# Designing a minibinder for RNA polymerase subunit sigma-70

The target, from RNA polymerase subunit sigma-70: MSKLSQEEVQSLRSRIDRGEPELIASLTREQFFALLSHDYDTSFAAGKASAQKEILCMLAADGMPPEKIALLLRMEAETVREIMAAKRSHIEKCKKRLEQAVKP

The starting minibinder: MSKEEKLAIESIELYKMAREILRLVDELFEMRDNTPDPYEDPEVIRKAKRLDEVLEEYEKLFNKVEKELAEVEDLDKVLKIIAKLYKEVN

Co-folded model of the target and the binder:
């Protein structure tokens, strides 16, 4: 269904956030549910992506090769390699910390 | 408390959680990019765990509230209450 475009939903969200909360009271059912879904999609997707990057660095610090990380996290191997290269010193510090944690 | 008031409060809770998720994401990225040893920083670890917890709670509440809102007879009443509560949050 294309009753509301993504642009229309973004406009509604922006207007409400700018201080027009009375718009909420005048939304049709369709407008309200489209807004609710938009908030879910934008917040949940962003949070998931951030959490995946954290897990990637921990797996790399544990020595997992980028091809395996890519398979596990459902990412492209080239993307994993790019992140690992950008975060090399961070991953090395995590590796030292993991080695210390294994020792009782 | 009326059914409509309860649903409106839950809908505002969804909004607050969505904003908290976005804030935690921004803060986590900023801390990792500006901290030499983010995995040694207990604040970074705690924020990552908090984000994971909020994501789980958000998904559960979203599914519950969406279903209840789809079934409510007087949605207009709920939306009026949400508009009022939204002013208090912002």
């Amino acid at each position: 269904m294309s009753k509301l475009s993504q642009e229309e939903v973004q406009s509604l969200r922006s207007r409400i956030d700018r201080g027009e909360p009375e718009l909420i009271a005048s939304l049709t059912r369709e407008q309200f549910f489209a807004l609710l879904s938009h908030d879910y999609d934008t917040s949940f997707a962003a949070g998931k992506a951030s959490a995946q990057k954290e897990i990637l660095c921990m797996l790399a610090a544990d020595g997992m090769p980028p091809e395996k990380i890519a398979l596990l996290l459902r990412m492209e191997a080239e993307t994993v390699r790019e992140i690992m290269a950008a975060k090399r010193s961070h991953i090395e510090k995590c590796k030292k910390r993991l080695e210390q944690a294994v020792k009782p | 408390m009326s059914k409509e008031e309860k649903l409106a409060i839950e809908s505002i809770e969804l909004y607050k959680m969505a904003r908290e998720i976005l804030r935690l994401v921004d803060e986590l990225f900023e801390m990792r990019d500006n901290t030499p040893d983010p995995y040694e920083d207990p604040e970074v670890i705690r924020k990552a765990k908090r984000l994971d917890e909020v994501l789980e709670e958000y998904e559960k509440l979203f599914n519950k509230v969406e279903k209840e809102l789809a079934e409510v007879e007087d949605l207009d009443k709920v939306l009026k209450i949400i508009a009022k509560l939204y002013k208090e949050v912002n």

Every structure and outcome here is a model's prediction, not an experimental measurement.

Candidate 1. If I21M were made in the binder's first helix, binding would probably be compromised. I21 rests against target S43, whereas the methionine variant cannot be placed reliably on the target. The compact, branched isoleucine may fit better, but there are no new contacts to confirm this. The starting sequence remains the working design.

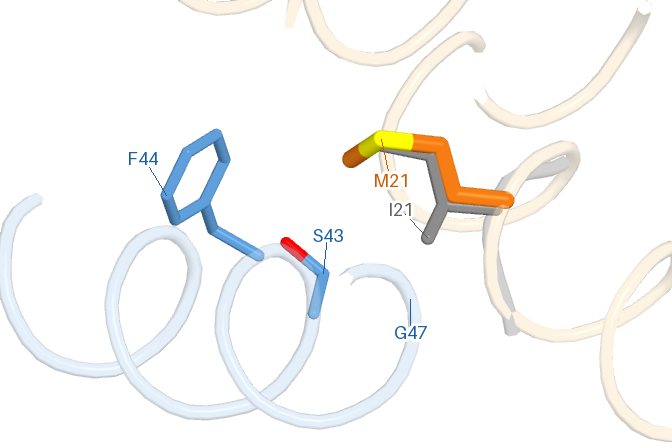
I21M laid onto the earlier pose, with the old side chain in gray, the new one in orange and target S43, F44 and G47 in blue. Here and below, any dashes link polar atoms that lie close in one sampled model; the discussion ignores those that don't recur across predictions.

Candidate 2. The predicted effect of L22V, next door, is neutral for binding. Leucine also lies against target S43, which the shorter valine only grazes. A close fit here seems to matter little, and the working design keeps L22.

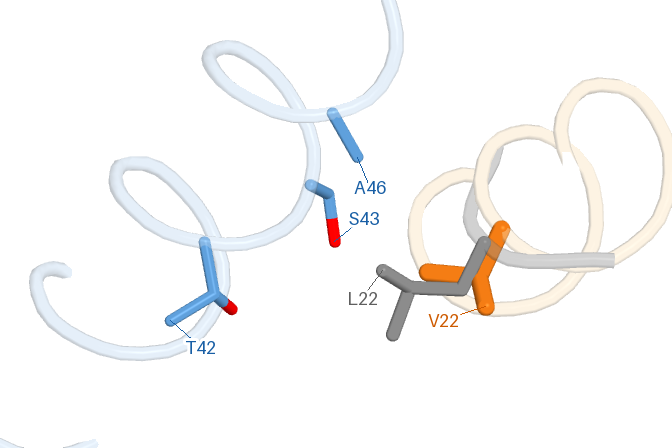
L22V beside target T42, S43 and A46.

Candidate 3. According to the structural model, pairing I12V with Y39F leaves binding essentially unaffected. Binder position 12, in the first helix, has no lasting target contact with either side chain. In the following loop, phenylalanine keeps tyrosine's contact with target M58 but trades C94 for L59 and D62. Neither substitution is kept.

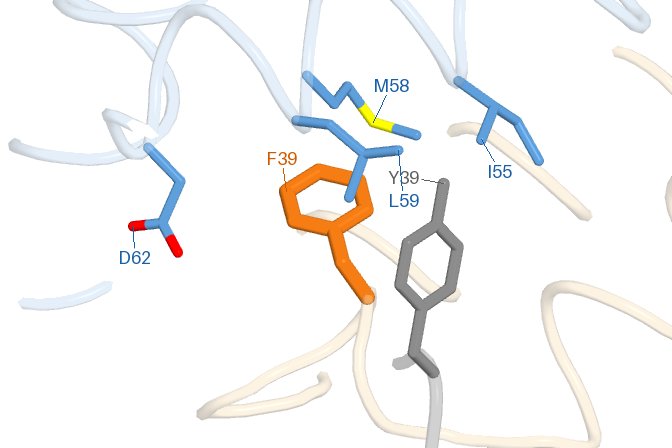
Y39F near target I55, M58, L59 and D62, with the old binder laid onto the new pose.

Candidate 4. The complex bearing R32F and Y39W is predicted to be about as tight as with the working design. In the first helix, F32 still touches target E54 but cannot form arginine's salt bridge, while the loop's new tryptophan merely brushes target E54 and M58. The pair is set aside.

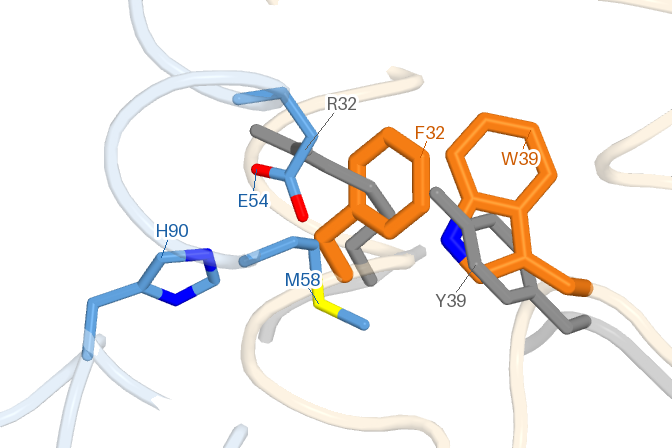
R32F and Y39W near target E54, M58 and H90, with the old binder laid onto the new pose.

Candidate 5. When it comes to I82Y, in the third helix, predicted binding gets much better. Tyrosine meets the same target residues as isoleucine, I24 and F32, so its larger ring may simply fill this hydrophobic patch better. Elsewhere, binder S11 reaches target F32, and binder R32 and Y58 gain backbone-mediated hydrogen bonds with target R97 and D39, respectively, although a contact with target L36 goes. I82Y joins the working design.

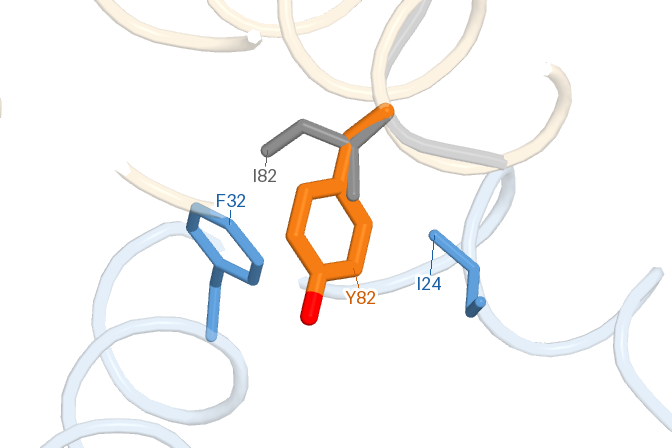
I82Y beside target I24 and F32, with the old binder laid onto the new pose.

Candidate 6. If Y58M and E59K were made together in the second helix, binding would probably improve. Methionine gives up tyrosine's hydrogen bonds to the target backbone but stays against target Y40 and F44, and K59 only skims these rings where glutamate pressed on them. A flexible, nonpolar methionine plausibly suits this aromatic surface, but the charge reversal could also matter, so neither gets sole credit. Both are carried forward.

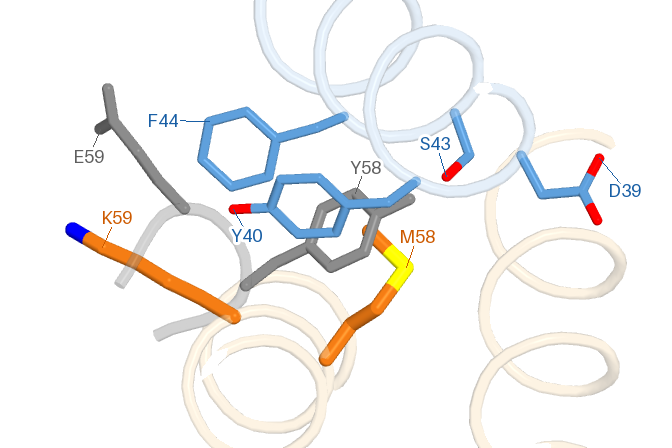
Y58M and E59K with target D39, Y40, S43 and F44.

Candidate 7. For S11F, in the first helix, the computed effect on binding is neutral. Serine sits against target F32 and L36, while phenylalanine contacts only F32. Extra aromatic bulk apparently adds little from this position, so S11 stays.

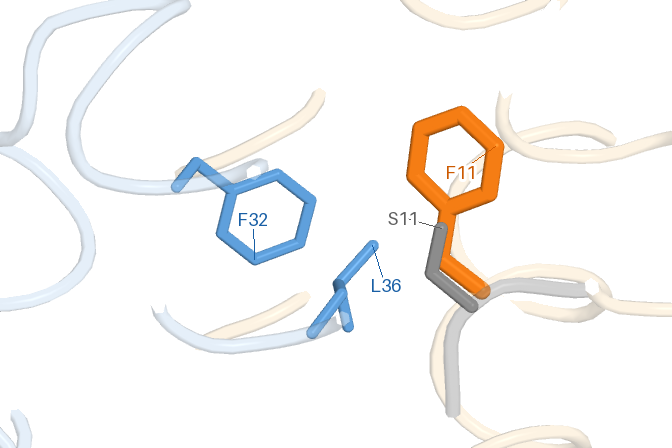
S11F next to target F32 and L36.

Candidate 8. In the structural model, L75Y in the third helix leaves binding about the same. Leucine touches target T28 and R29. Tyrosine extends this to L27 and F32 and hydrogen bonds to the target backbone, but binder Y86 loses its hydrogen bond to target D17. Gains and losses may cancel, and L75 is retained.

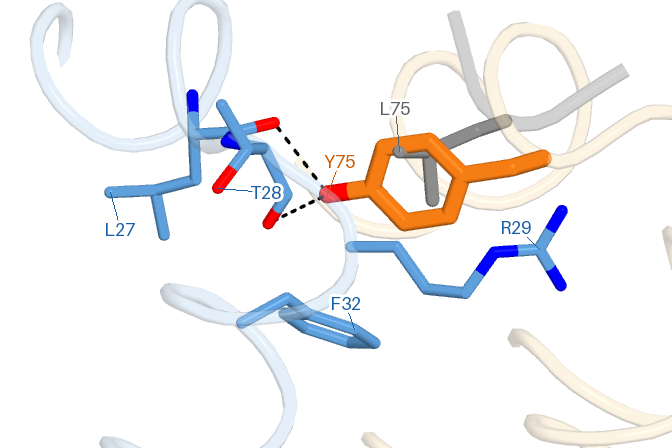
L75Y among target L27, T28, R29 and F32.

Candidate 9. The modelled complex with Y82H is likely no tighter or looser than with the working design. Histidine preserves tyrosine's contacts with target I24 and F32. Given the earlier gain over isoleucine, this suggests that a flat ring matters more than tyrosine's hydroxyl. Y82 stays.

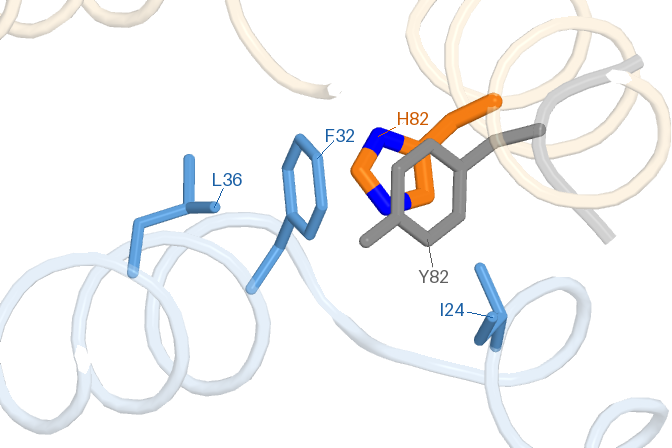
Y82H with target I24, F32 and L36.

Candidate 10. As for L75I, predicted binding stays where it was. Isoleucine keeps leucine's contact with target R29 and lets go of T28. With leucine, tyrosine and isoleucine faring alike, this position looks tolerant, and the working design is unchanged.

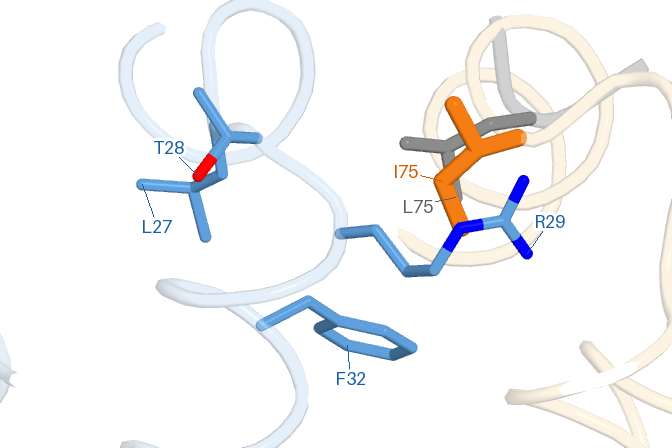
L75I beside target L27, T28, R29 and F32.

Candidate 11. If D33Q were made, late in the first helix, binding would be expected to hold steady. Uncharged glutamine loses aspartate's salt bridge to target K87 but retains the backbone hydrogen bond with target K93. That bridge seems dispensable, though the substitution offers no advantage and is not adopted.

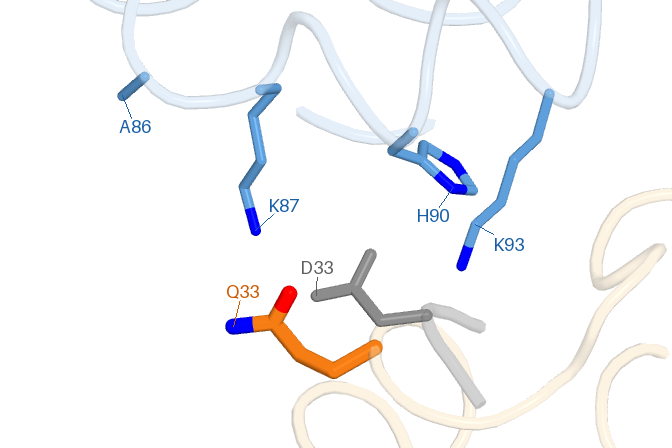
D33Q near target A86, K87, H90 and K93.

Candidate 12. R32G comes out as neutral for predicted binding. Arginine forms a salt bridge with target E54 and leans on target H90, whereas glycine makes no sustained contact. The contacts do not explain why losing so much costs so little. The working design keeps R32.

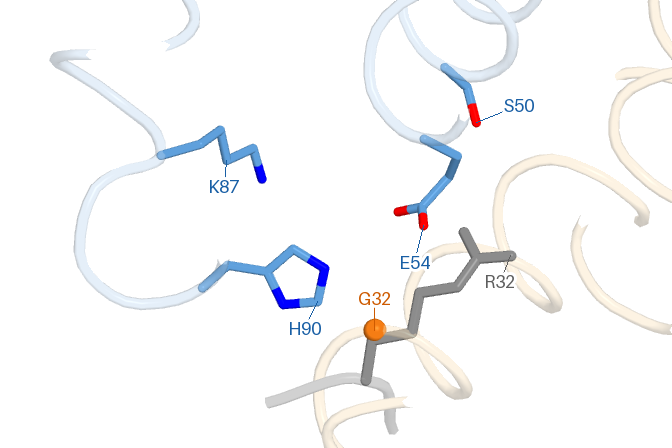
R32G with target S50, E54, K87 and H90.

Candidate 13. According to the model, D33S makes no real difference to binding. Serine drops the salt bridge to target K87 and scarcely reaches K93, while binder Y39 picks up contacts with target E54 and H90. As with glutamine, the charge at this position appears optional. D33 remains.

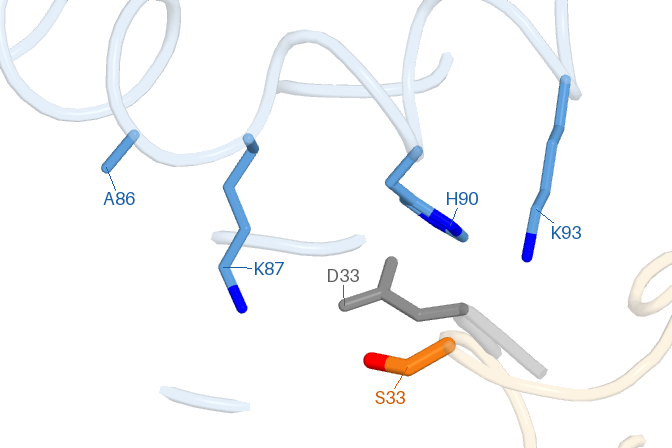
D33S alongside target A86, K87, H90 and K93.

Candidate 14. The complex bearing Y86R, in the third helix, is predicted to be looser than with the working design. Tyrosine lies across target I16, P21 and I24 and hydrogen bonds to D17. Arginine forms a salt bridge with D17 and still touches I24, but leaves I16 and P21. The charge pair probably cannot make up for the ring's nonpolar contacts, so Y86 is kept.

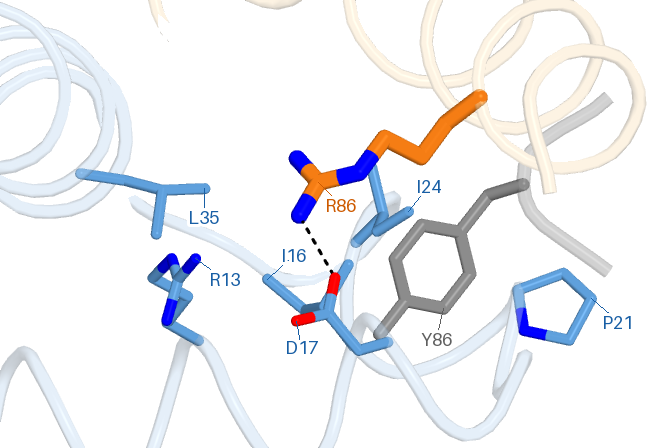
Y86R among target residues including I16, D17, P21 and I24.

Candidate 15. With V72I, in the loop before the third helix, computed binding stays level. Both residues hydrogen bond to target R29 through their backbone, an interaction that an extra side-chain carbon would hardly be expected to alter. V72 stays.

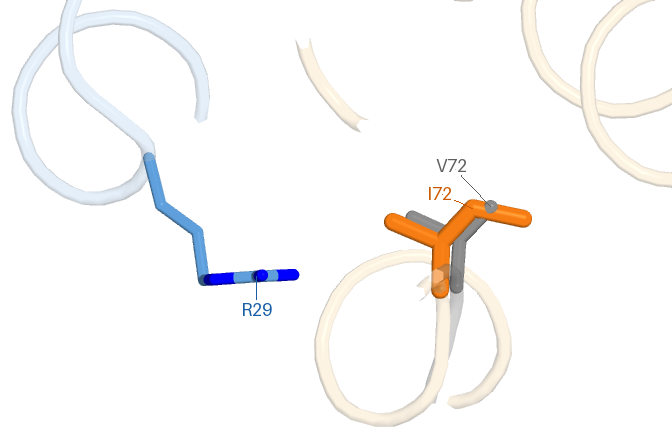
V72I next to target R29.

Candidate 16. If F29D were made in the first helix, the model expects that binding would improve. Phenylalanine rests against target K87 and shares a backbone hydrogen bond with it. Aspartate preserves that bond and adds salt bridges to target K53 and K87. A negative charge likely suits these lysines better than a nonpolar ring does, and F29D enters the working design.

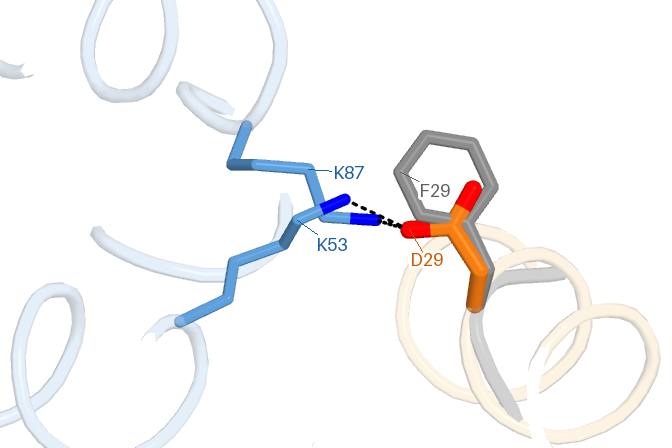
F29D with target K53 and K87.

The best design overall carries F29D, Y58M, E59K and I82Y, and its predicted binding is far better than that of the start: MSKEEKLAIESIELYKMAREILRLVDELDEMRDNTPDPYEDPEVIRKAKRLDEVLEEMKKLFNKVEKELAEVEDLDKVLKIYAKLYKEVN

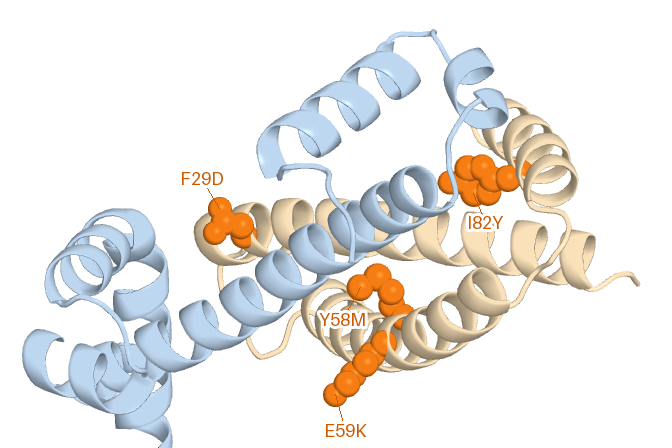
The final complex, with the target in pale blue, the binder in pale orange and the side chains that differ from the start as orange spheres.

So what does this target want from a binder? The predictions favor rings on the third helix, facing the target's hydrophobic surface. At binder position 82, tyrosine against target I24 and F32 brings the largest gain, and histidine does about as well. At position 86, they favor a tyrosine that covers target I16, P21 and I24 while hydrogen bonding to D17.

On the binder's first helix, the predictions favor isoleucine at 21, against target S43, and an acidic side chain at 29, within reach of target K53 and K87. On the second helix, they favor M58 and K59 as a pair, beside target Y40 and F44.

The substitutions to avoid are I21M and Y86R, and the latter shows that a new salt bridge need not improve predicted binding when nonpolar contacts are lost with it. The changes tried at binder positions 11, 12, 22, 32, 33, 39, 72 and 75 make little predicted difference, even when they add contacts, so the priority is rings at 82 and 86, a negative charge at 29 and the pair at 58 and 59, with I21 left in place.